The target was a bacterial polymerase nucleotidyl transferase domain-containing protein.

Target sequence: MVDIIEKHLSEIQQACRRFNVSRLEIFGSALSENFNPTSSDIDLLVEFKPLKQGQHADTYFGLLETMKRLFGRNVDLVMTTAIKNPYFLQEINNKKQVLYAA

Starting minibinder sequence: MVENMSNEELLKALANPKTSVEVKIEILRESLKRFKEGRMSREFLIEIYEEFDKFFPAFFGMPSSRESYPLLYVLIKVLYEFYKEIKSQ

Co-folded model of the target and the binder:
């Protein structure tokens, strides 16, 4: 887990600047003892800086595509501001790690 | 059935907030199919994509791989295909 993040941290942060990210965090299996370095999904939380109409899908998928390419595996990208499920919110607040903060 | 709708009817149905997520997915899939078959212009495909962008922020507060609501997972997958097609020009 830590190795794949540390290996790419500079590139992750550069992608965050490119795609107007205000905050990027990692959660889920990457923070667990069960993380498989070759097959486990990468779970990310993102907050974007304010986006204009017409920019939401491009920015989200542009970042997602960049992260998939960078990690060489599937990435789940969750927008923090759209979270409505209180059980999911409780889970991520208990176990997450900041990768980028603007 | 969405396959019997005109391109204009697809866009109108997508824009309607009462249209279910299931039907929105069908509209997106049919639009991609028509584009690949030469029955929808790229300009119109972009109109479909831009129409969905208005609803985009409402859908992405849950991980797709952990989704107990599998329609949102499918929607994300279809939209990613749309994005790739639009940007691959």
């Amino acid at each position: 887990m830590v190795d794949i993040i540390e290996k790419h941290l500079s590139e992750i942060q550069q992608a965050c600047r490119r795609f107007n990210v205000s905050r990027l965090e990692i959660f889920g299996s990457a923070l667990s003892e069960n993380f498989n370095p070759t097959s486990s999904d990468i779970d990310l939380l993102v907050e974007f800086k304010p986006l204009k109409q017409g920019q939401h899908a491009d920015t989200y998928f542009g970042l997602l595509e960049t992260m998939k390419r960078l990690f060489g595996r599937n990435v789940d990208l969750v927008m923090t501001t759209a979270i409505k499920n209180p059980y999911f919110l409780q889970e991520i607040n208990n176990k997450k790690q900041v990768l980028y903060a603007a | 059935m969405v396959e019997n709708m005109s391109n204009e009817e697809l866009l109108k149905a997508l824009a309607n907030p009462k249209t279910s997520v299931e039907v929105k997915i069908e509209i997106l899939r049919e639009s991609l199919k028509r584009f690949k078959e030469g029955r929808m212009s790229r300009e119109f495909l972009i109109e479909i994509y831009e129409e969905f962008d208005k609803f985009f922020p409402a859908f992405f507060g849950m991980p797709s791989s952990r989704e107990s609501y599998p329609l949102l997972y499918v929607l994300i997958k279809v939209l990613y295909e749309f994005y790739k097609e639009i940007k691959s020009q």

All structures and binding outcomes described here were predicted by computation, and none was measured in the laboratory.

The first mutant of the binder combined p.Phe60Glu, in a loop, with p.Ile76Leu, in helix 4, and was predicted to bind better than the starting design. The binder's Phe60 had packed against the target's Tyr60 and Met79 and shared a backbone hydrogen bond with Met79. Glutamate lay against Met79 and Thr81 instead, hydrogen-bonding to the latter, which suggested that this edge of the site tolerated a polar group. Leu76, like the isoleucine before it, only grazed the target. Both changes entered the baseline, though their contributions could not be separated.

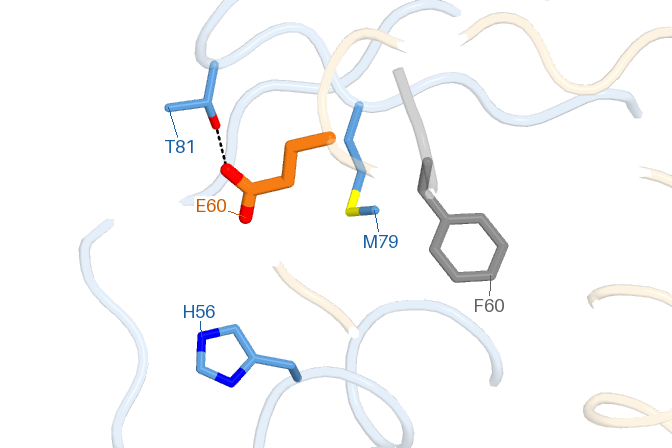
The binder's p.Phe60Glu change is shown near target His56, Met79 and Thr81, with the old binder laid onto the new pose, the old side chain gray, the new one orange and target residues blue. Each close-up shows one of several predicted models, with close polar atoms joined by dashes; the description keeps to bonds found in a majority of the models.

With p.Tyr69Gln in the loop and p.Tyr80Phe in helix 4, predicted binding was improved. Position 69 gave up a hydrogen bond to the target's Asn85, which the binder's Gly61 backbone now engaged, and Glu60 loosened its hold on Met79 and Thr81. Phe80 kept the tyrosine's packing against target Phe61, Glu65 and Lys68 and added Leu64. A ring without a hydroxyl may have suited this largely hydrophobic surface better. The pair was carried forward.

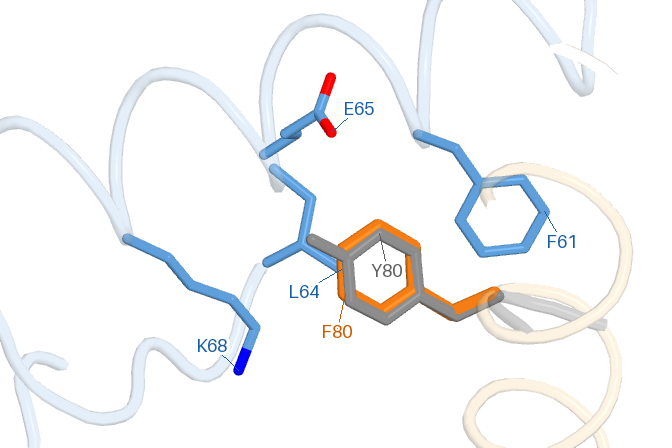
The p.Tyr80Phe change is shown with target Phe61, Leu64, Glu65 and Lys68.

The mutant carrying the loop change p.Gly61Ala and the reversion p.Phe80Tyr scored below the baseline. The binder's Gly61 had made backbone hydrogen bonds to the target's Met79 and Asn85, and alanine kept neither, perhaps because the loop needed a conformation that glycine adopts more easily. Tyr80 still reached target Leu64 but no longer packed on Glu65. Either change could have been responsible, and neither was kept.

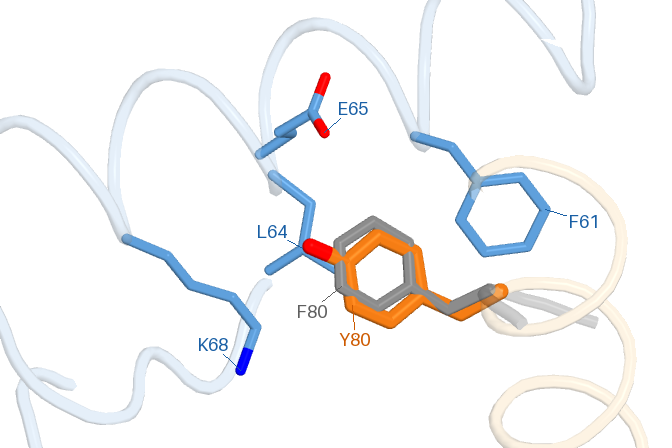
The p.Phe80Tyr change is shown beside target Phe61, Leu64, Glu65 and Lys68.

Two changes in helix 3, p.Arg42Tyr and p.Phe56Met, gave a mutant that was more likely to bind, by the model. Position 42 had no lasting contact with the target in either form. Met56 covered the target's His56, Ala57, Tyr60 and Phe61 as phenylalanine had, though not Met79, and the binder's Tyr49 gained packing against Asp58. The flexible, nonpolar methionine may have let the helix settle more closely. This mutant became the baseline.

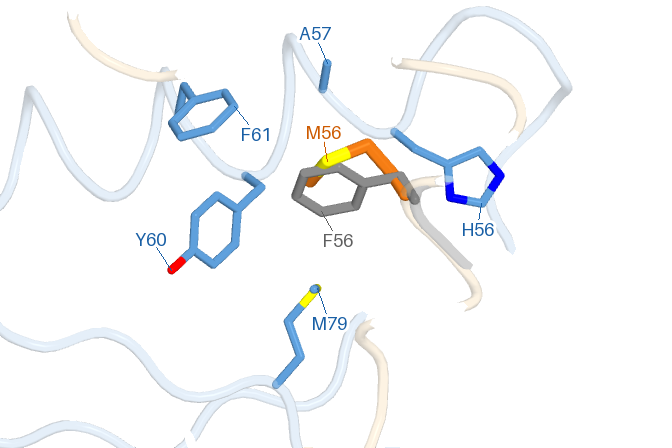
The p.Phe56Met change is shown among target His56, Ala57, Tyr60, Phe61 and Met79.

Pairing p.Arg66Leu in the loop with p.Lys84Ala in helix 4 greatly reduced predicted binding, and the binder could no longer be placed reliably. Arg66 had formed a salt bridge with the target's Asp41, while Lys84 had just brushed Glu65. Removing two positive charges near acidic target residues was a plausible cause, and the baseline was retained.

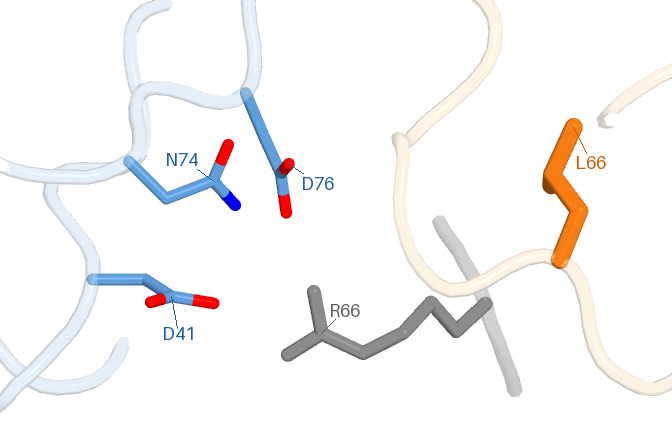
The p.Arg66Leu change is shown with target Asp41, Asn74 and Asp76.

The mutant with p.Asp53Glu in helix 3 and p.Pro63Tyr in the loop was far inferior by the score and was discarded. No dependable binding arrangement emerged. Asp53 had hydrogen-bonded to the backbone of target Gly54, His56 and Ala57, where a helix begins and exposed amide groups favor a precisely placed carboxylate. Glutamate's extra methylene may have spoiled that fit, although replacing the rigid Pro63, which rested on target Phe88, could also have mattered.

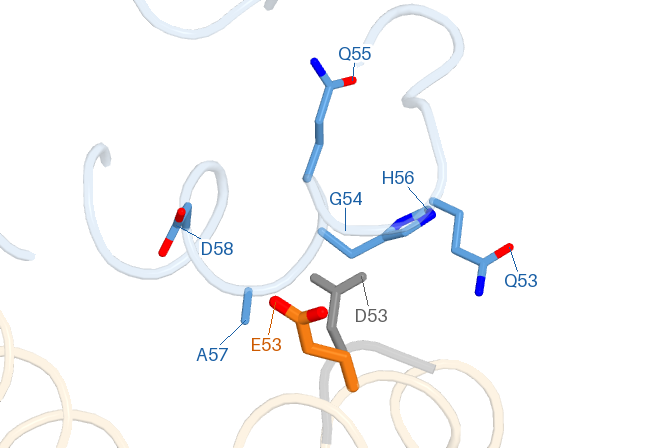
The p.Asp53Glu change is shown near target Gly54, His56 and Ala57, with the mutant laid onto the earlier pose.

The single change p.Glu50Arg, in helix 3, left predicted binding essentially unchanged. Neither side chain held a steady contact with the target, which probably explained why a charge reversal mattered so little. The baseline kept its glutamate.

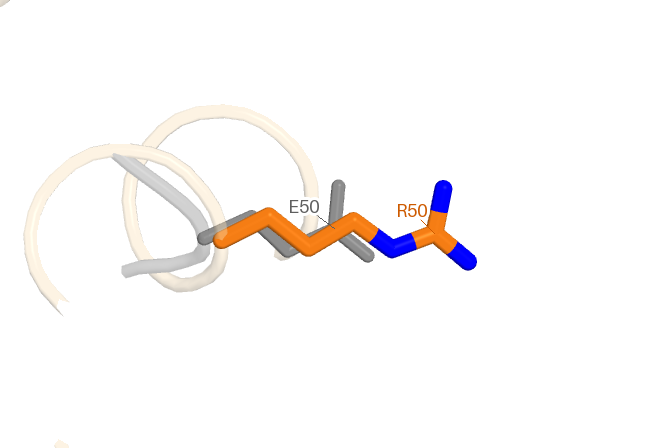
The p.Glu50Arg change is shown, with no target residue near enough to be drawn.

Introducing p.Phe80Asp and p.Lys87Asn into helix 4 made the binder much less likely to bind, by the model, and left its position uncertain. Aspartate put a small, charged group where a ring had covered the target's Phe61 and Leu64, and close to the acidic Glu65. Asparagine lacked the charge for Lys87's salt bridge with target Asp58. Both losses were chemically unfavorable, and the mutant was set aside.

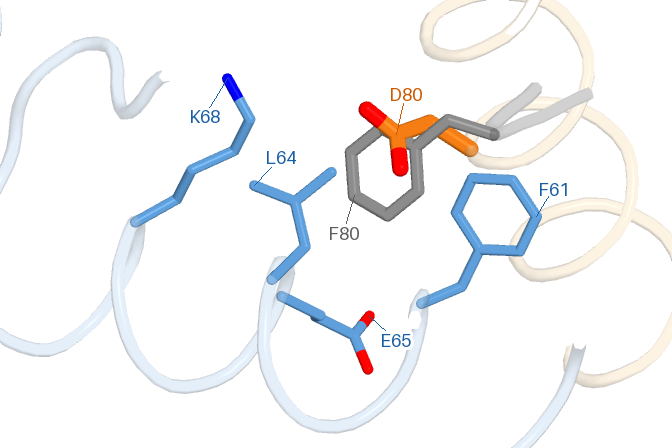
The p.Phe80Asp change is shown against target Phe61, Leu64, Glu65 and Lys68, with the mutant laid onto the earlier pose.

The loop mutant p.Ser64Leu scored above the baseline and replaced it. Serine had lightly touched the target's Leu77 and Val78, and leucine only skimmed Val78, so direct packing offered little explanation. However, the binder's Tyr73, in helix 4, gained a hydrogen bond to target Asp76. The benefit may therefore have been indirect, with leucine adjusting how the loop and the following helix sat.

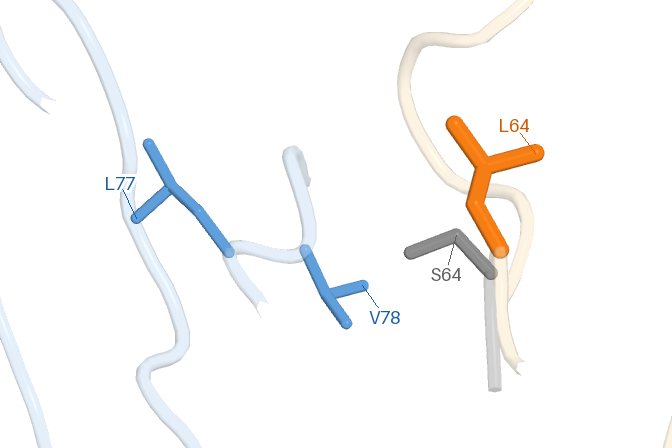
The p.Ser64Leu change is shown beside target Leu77 and Val78.

A mutant bearing p.Phe59Tyr, at the end of helix 3, and the adjacent p.Glu60Lys was predicted to bind much worse. Tyr59 lost the phenylalanine's faint contact with target Met79, whereas Lys60 packed on that residue more than glutamate had. Farther away, the binder's Tyr49 lost its hydrogen bond to the Asp58 backbone. These modest shifts did not account for so large a decline. The baseline stood.

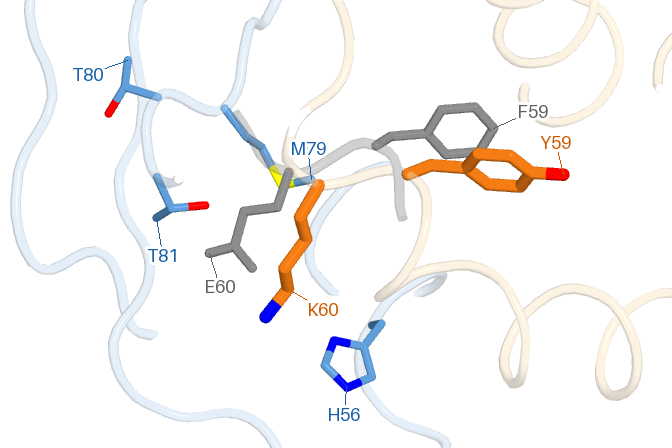
The p.Phe59Tyr and p.Glu60Lys changes are shown with target His56, Met79, Thr80 and Thr81.

When p.Glu50Arg was combined with the loop change p.Arg66Pro, the result was inferior by the score and was not adopted. Neither position contacted the target steadily before or after, as Arg66 had no salt bridge in this baseline, but the bond from the binder's Tyr73 to target Asp76 disappeared. Since p.Glu50Arg alone had been neutral in an earlier baseline, suspicion fell on position 66, where lost charge or a constrained backbone might have shifted the loop.

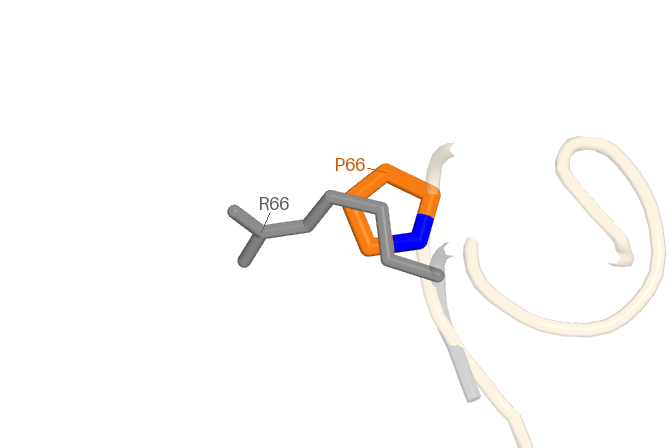
The p.Arg66Pro change is shown, with no target residue within drawing range.

Predicted binding was sharply reduced by p.Phe59Met in helix 3 together with p.Tyr83Ile in helix 4, and no credible complex was obtained. Phe59 had been marginal to the interface, but Tyr83 had packed against target Phe61 and Glu65 and hydrogen-bonded to Glu65. Isoleucine offered neither the ring nor the hydroxyl, making it the more obvious suspect, although Phe59 might have supported the binder's own fold. Both changes were dropped.

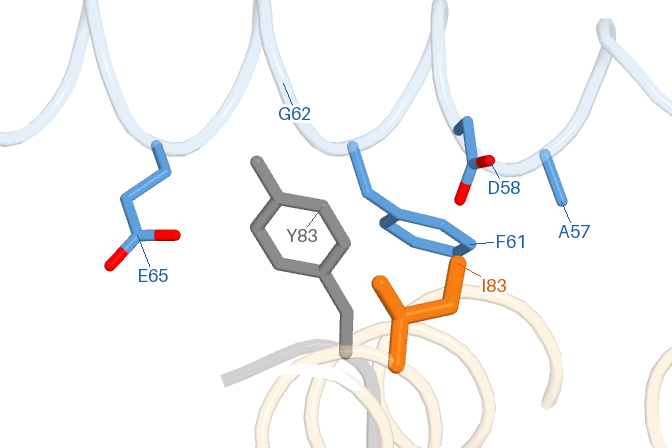
The p.Tyr83Ile change is shown near target Asp58, Phe61 and Glu65.

The mutant with p.Tyr49Arg in helix 3 and p.Tyr73Phe in helix 4 scored far below the baseline, which was kept. Its placement on the target was unresolved. Tyr49 had lain against target Ala57 and Asp58, hydrogen-bonding to both the backbone and side chain of the aspartate. Arginine, despite its complementary charge, may have been unable to reproduce that geometry, and Phe73 lacked the hydroxyl that had bonded to target Asp76.

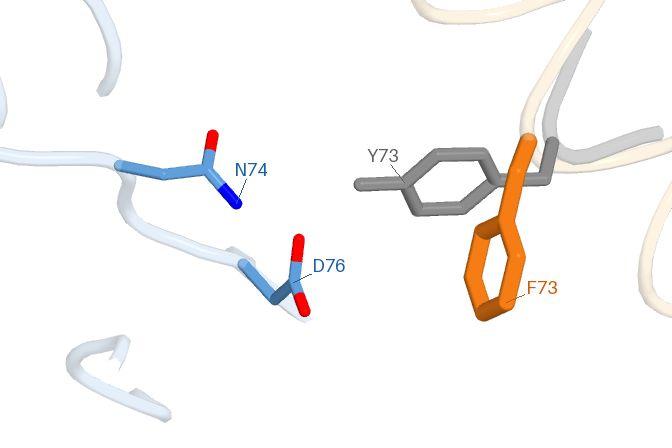
The p.Tyr73Phe change is shown with target Asn74 and Asp76, with the mutant laid onto the earlier pose.

Replacing two prolines, through p.Pro57Val in helix 3 and p.Pro63Lys in the loop, yielded a mutant predicted to bind worse. Valine only grazed the target's His56, on which proline had packed. Lys63 preserved the contact with target Phe88, but the binder's Tyr73 lost its bond to Asp76. The prolines may have helped by holding this segment in shape, and both were retained.

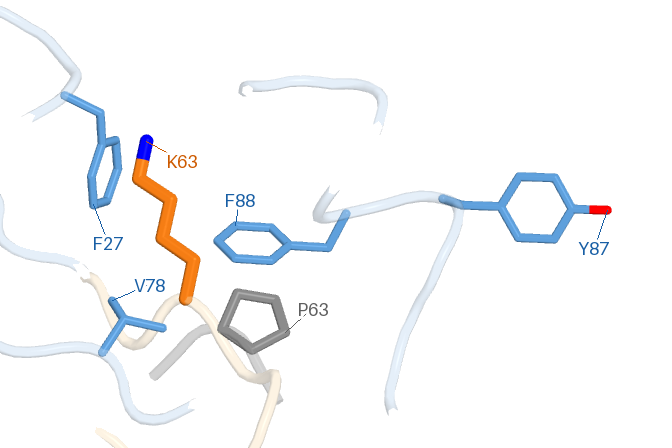
The p.Pro63Lys change is shown among target Phe27, Val78, Tyr87 and Phe88.

The helix 3 changes p.Asp53Glu and p.Phe59Tyr together made binding far less likely, by the model, and gave no trustworthy orientation. Glutamate again replaced the short side chain that had met the target's Gly54, His56 and Ala57 backbone, while tyrosine added a hydroxyl to a ring that had hardly reached Met79. Each had already appeared in a mutant that scored very poorly, so the blame could not be assigned. Neither was carried forward.

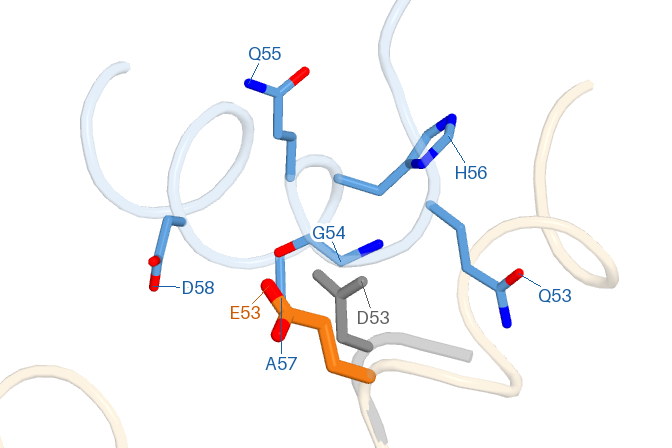
The p.Asp53Glu change is shown beside target Gly54, His56 and Ala57.

With p.Asp53Asn in helix 3 and p.Tyr83Arg in helix 4, the binder was predicted to bind far worse and had no well-defined position. Asparagine matched aspartate in size but lacked its charge and had one fewer oxygen to accept the target's backbone hydrogen bonds. Arginine might have paired with target Glu65, but could not supply an aromatic ring against Phe61. The baseline was left as it was.

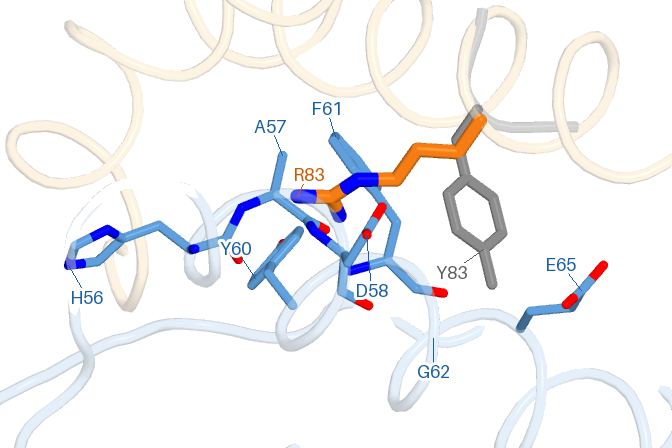
The p.Tyr83Arg change is shown near target Asp58, Phe61 and Glu65, with the mutant laid onto the earlier pose.

The best design overall was the baseline established by p.Ser64Leu, which also carried p.Arg42Tyr, p.Phe56Met, p.Phe60Glu, p.Tyr69Gln, p.Ile76Leu and p.Tyr80Phe. It was predicted to bind far better than the starting design, and its interface was modelled with confidence.

Final minibinder sequence: MVENMSNEELLKALANPKTSVEVKIEILRESLKRFKEGRMSYEFLIEIYEEFDKFMPAFEGMPLSRESQPLLYVLLKVLFEFYKEIKSQ

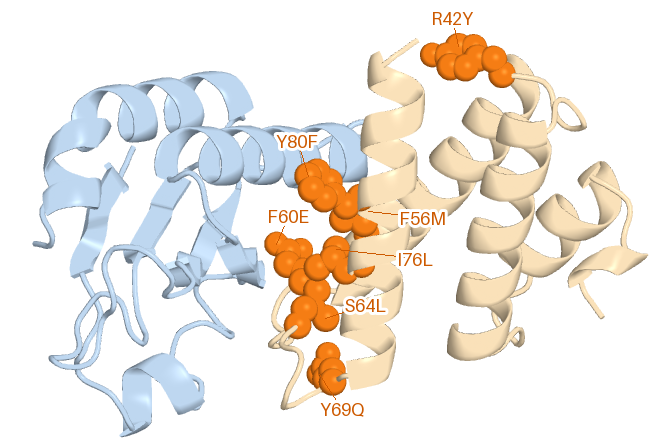
The whole final complex is shown with the target pale blue, the binder pale orange and side chains that differ from the start as orange spheres.

Taken together, the predictions favored a binder that surrounded the target's Phe61 with nonpolar and aromatic side chains: methionine at 56, leucine at 79, phenylalanine at 80 and tyrosine at 83. Around this core, they favored a short carboxylate at binder position 53 for the target's Gly54, His56 and Ala57 backbone. The binder's Tyr49, Tyr73 and Tyr83 supplied hydroxyls to target Asp58, Asp76 and Glu65, respectively, and its Lys87 formed a salt bridge with Asp58. The preferred design also kept Gly61 for a backbone bond to target Met79, prolines at 57 and 63 against target His56 and Phe88, and leucine at 64.

The predictions argued against lengthening or neutralizing the binder's Asp53, placing a charge at 80, replacing the contacting tyrosines, Gly61 or the prolines, and removing the positive charges at 66, 84 and 87. Phe59 and Glu60 also appeared best left in place despite their sparse contacts. Because these cautions came from paired changes, they applied more firmly to the combinations tested than to any single residue.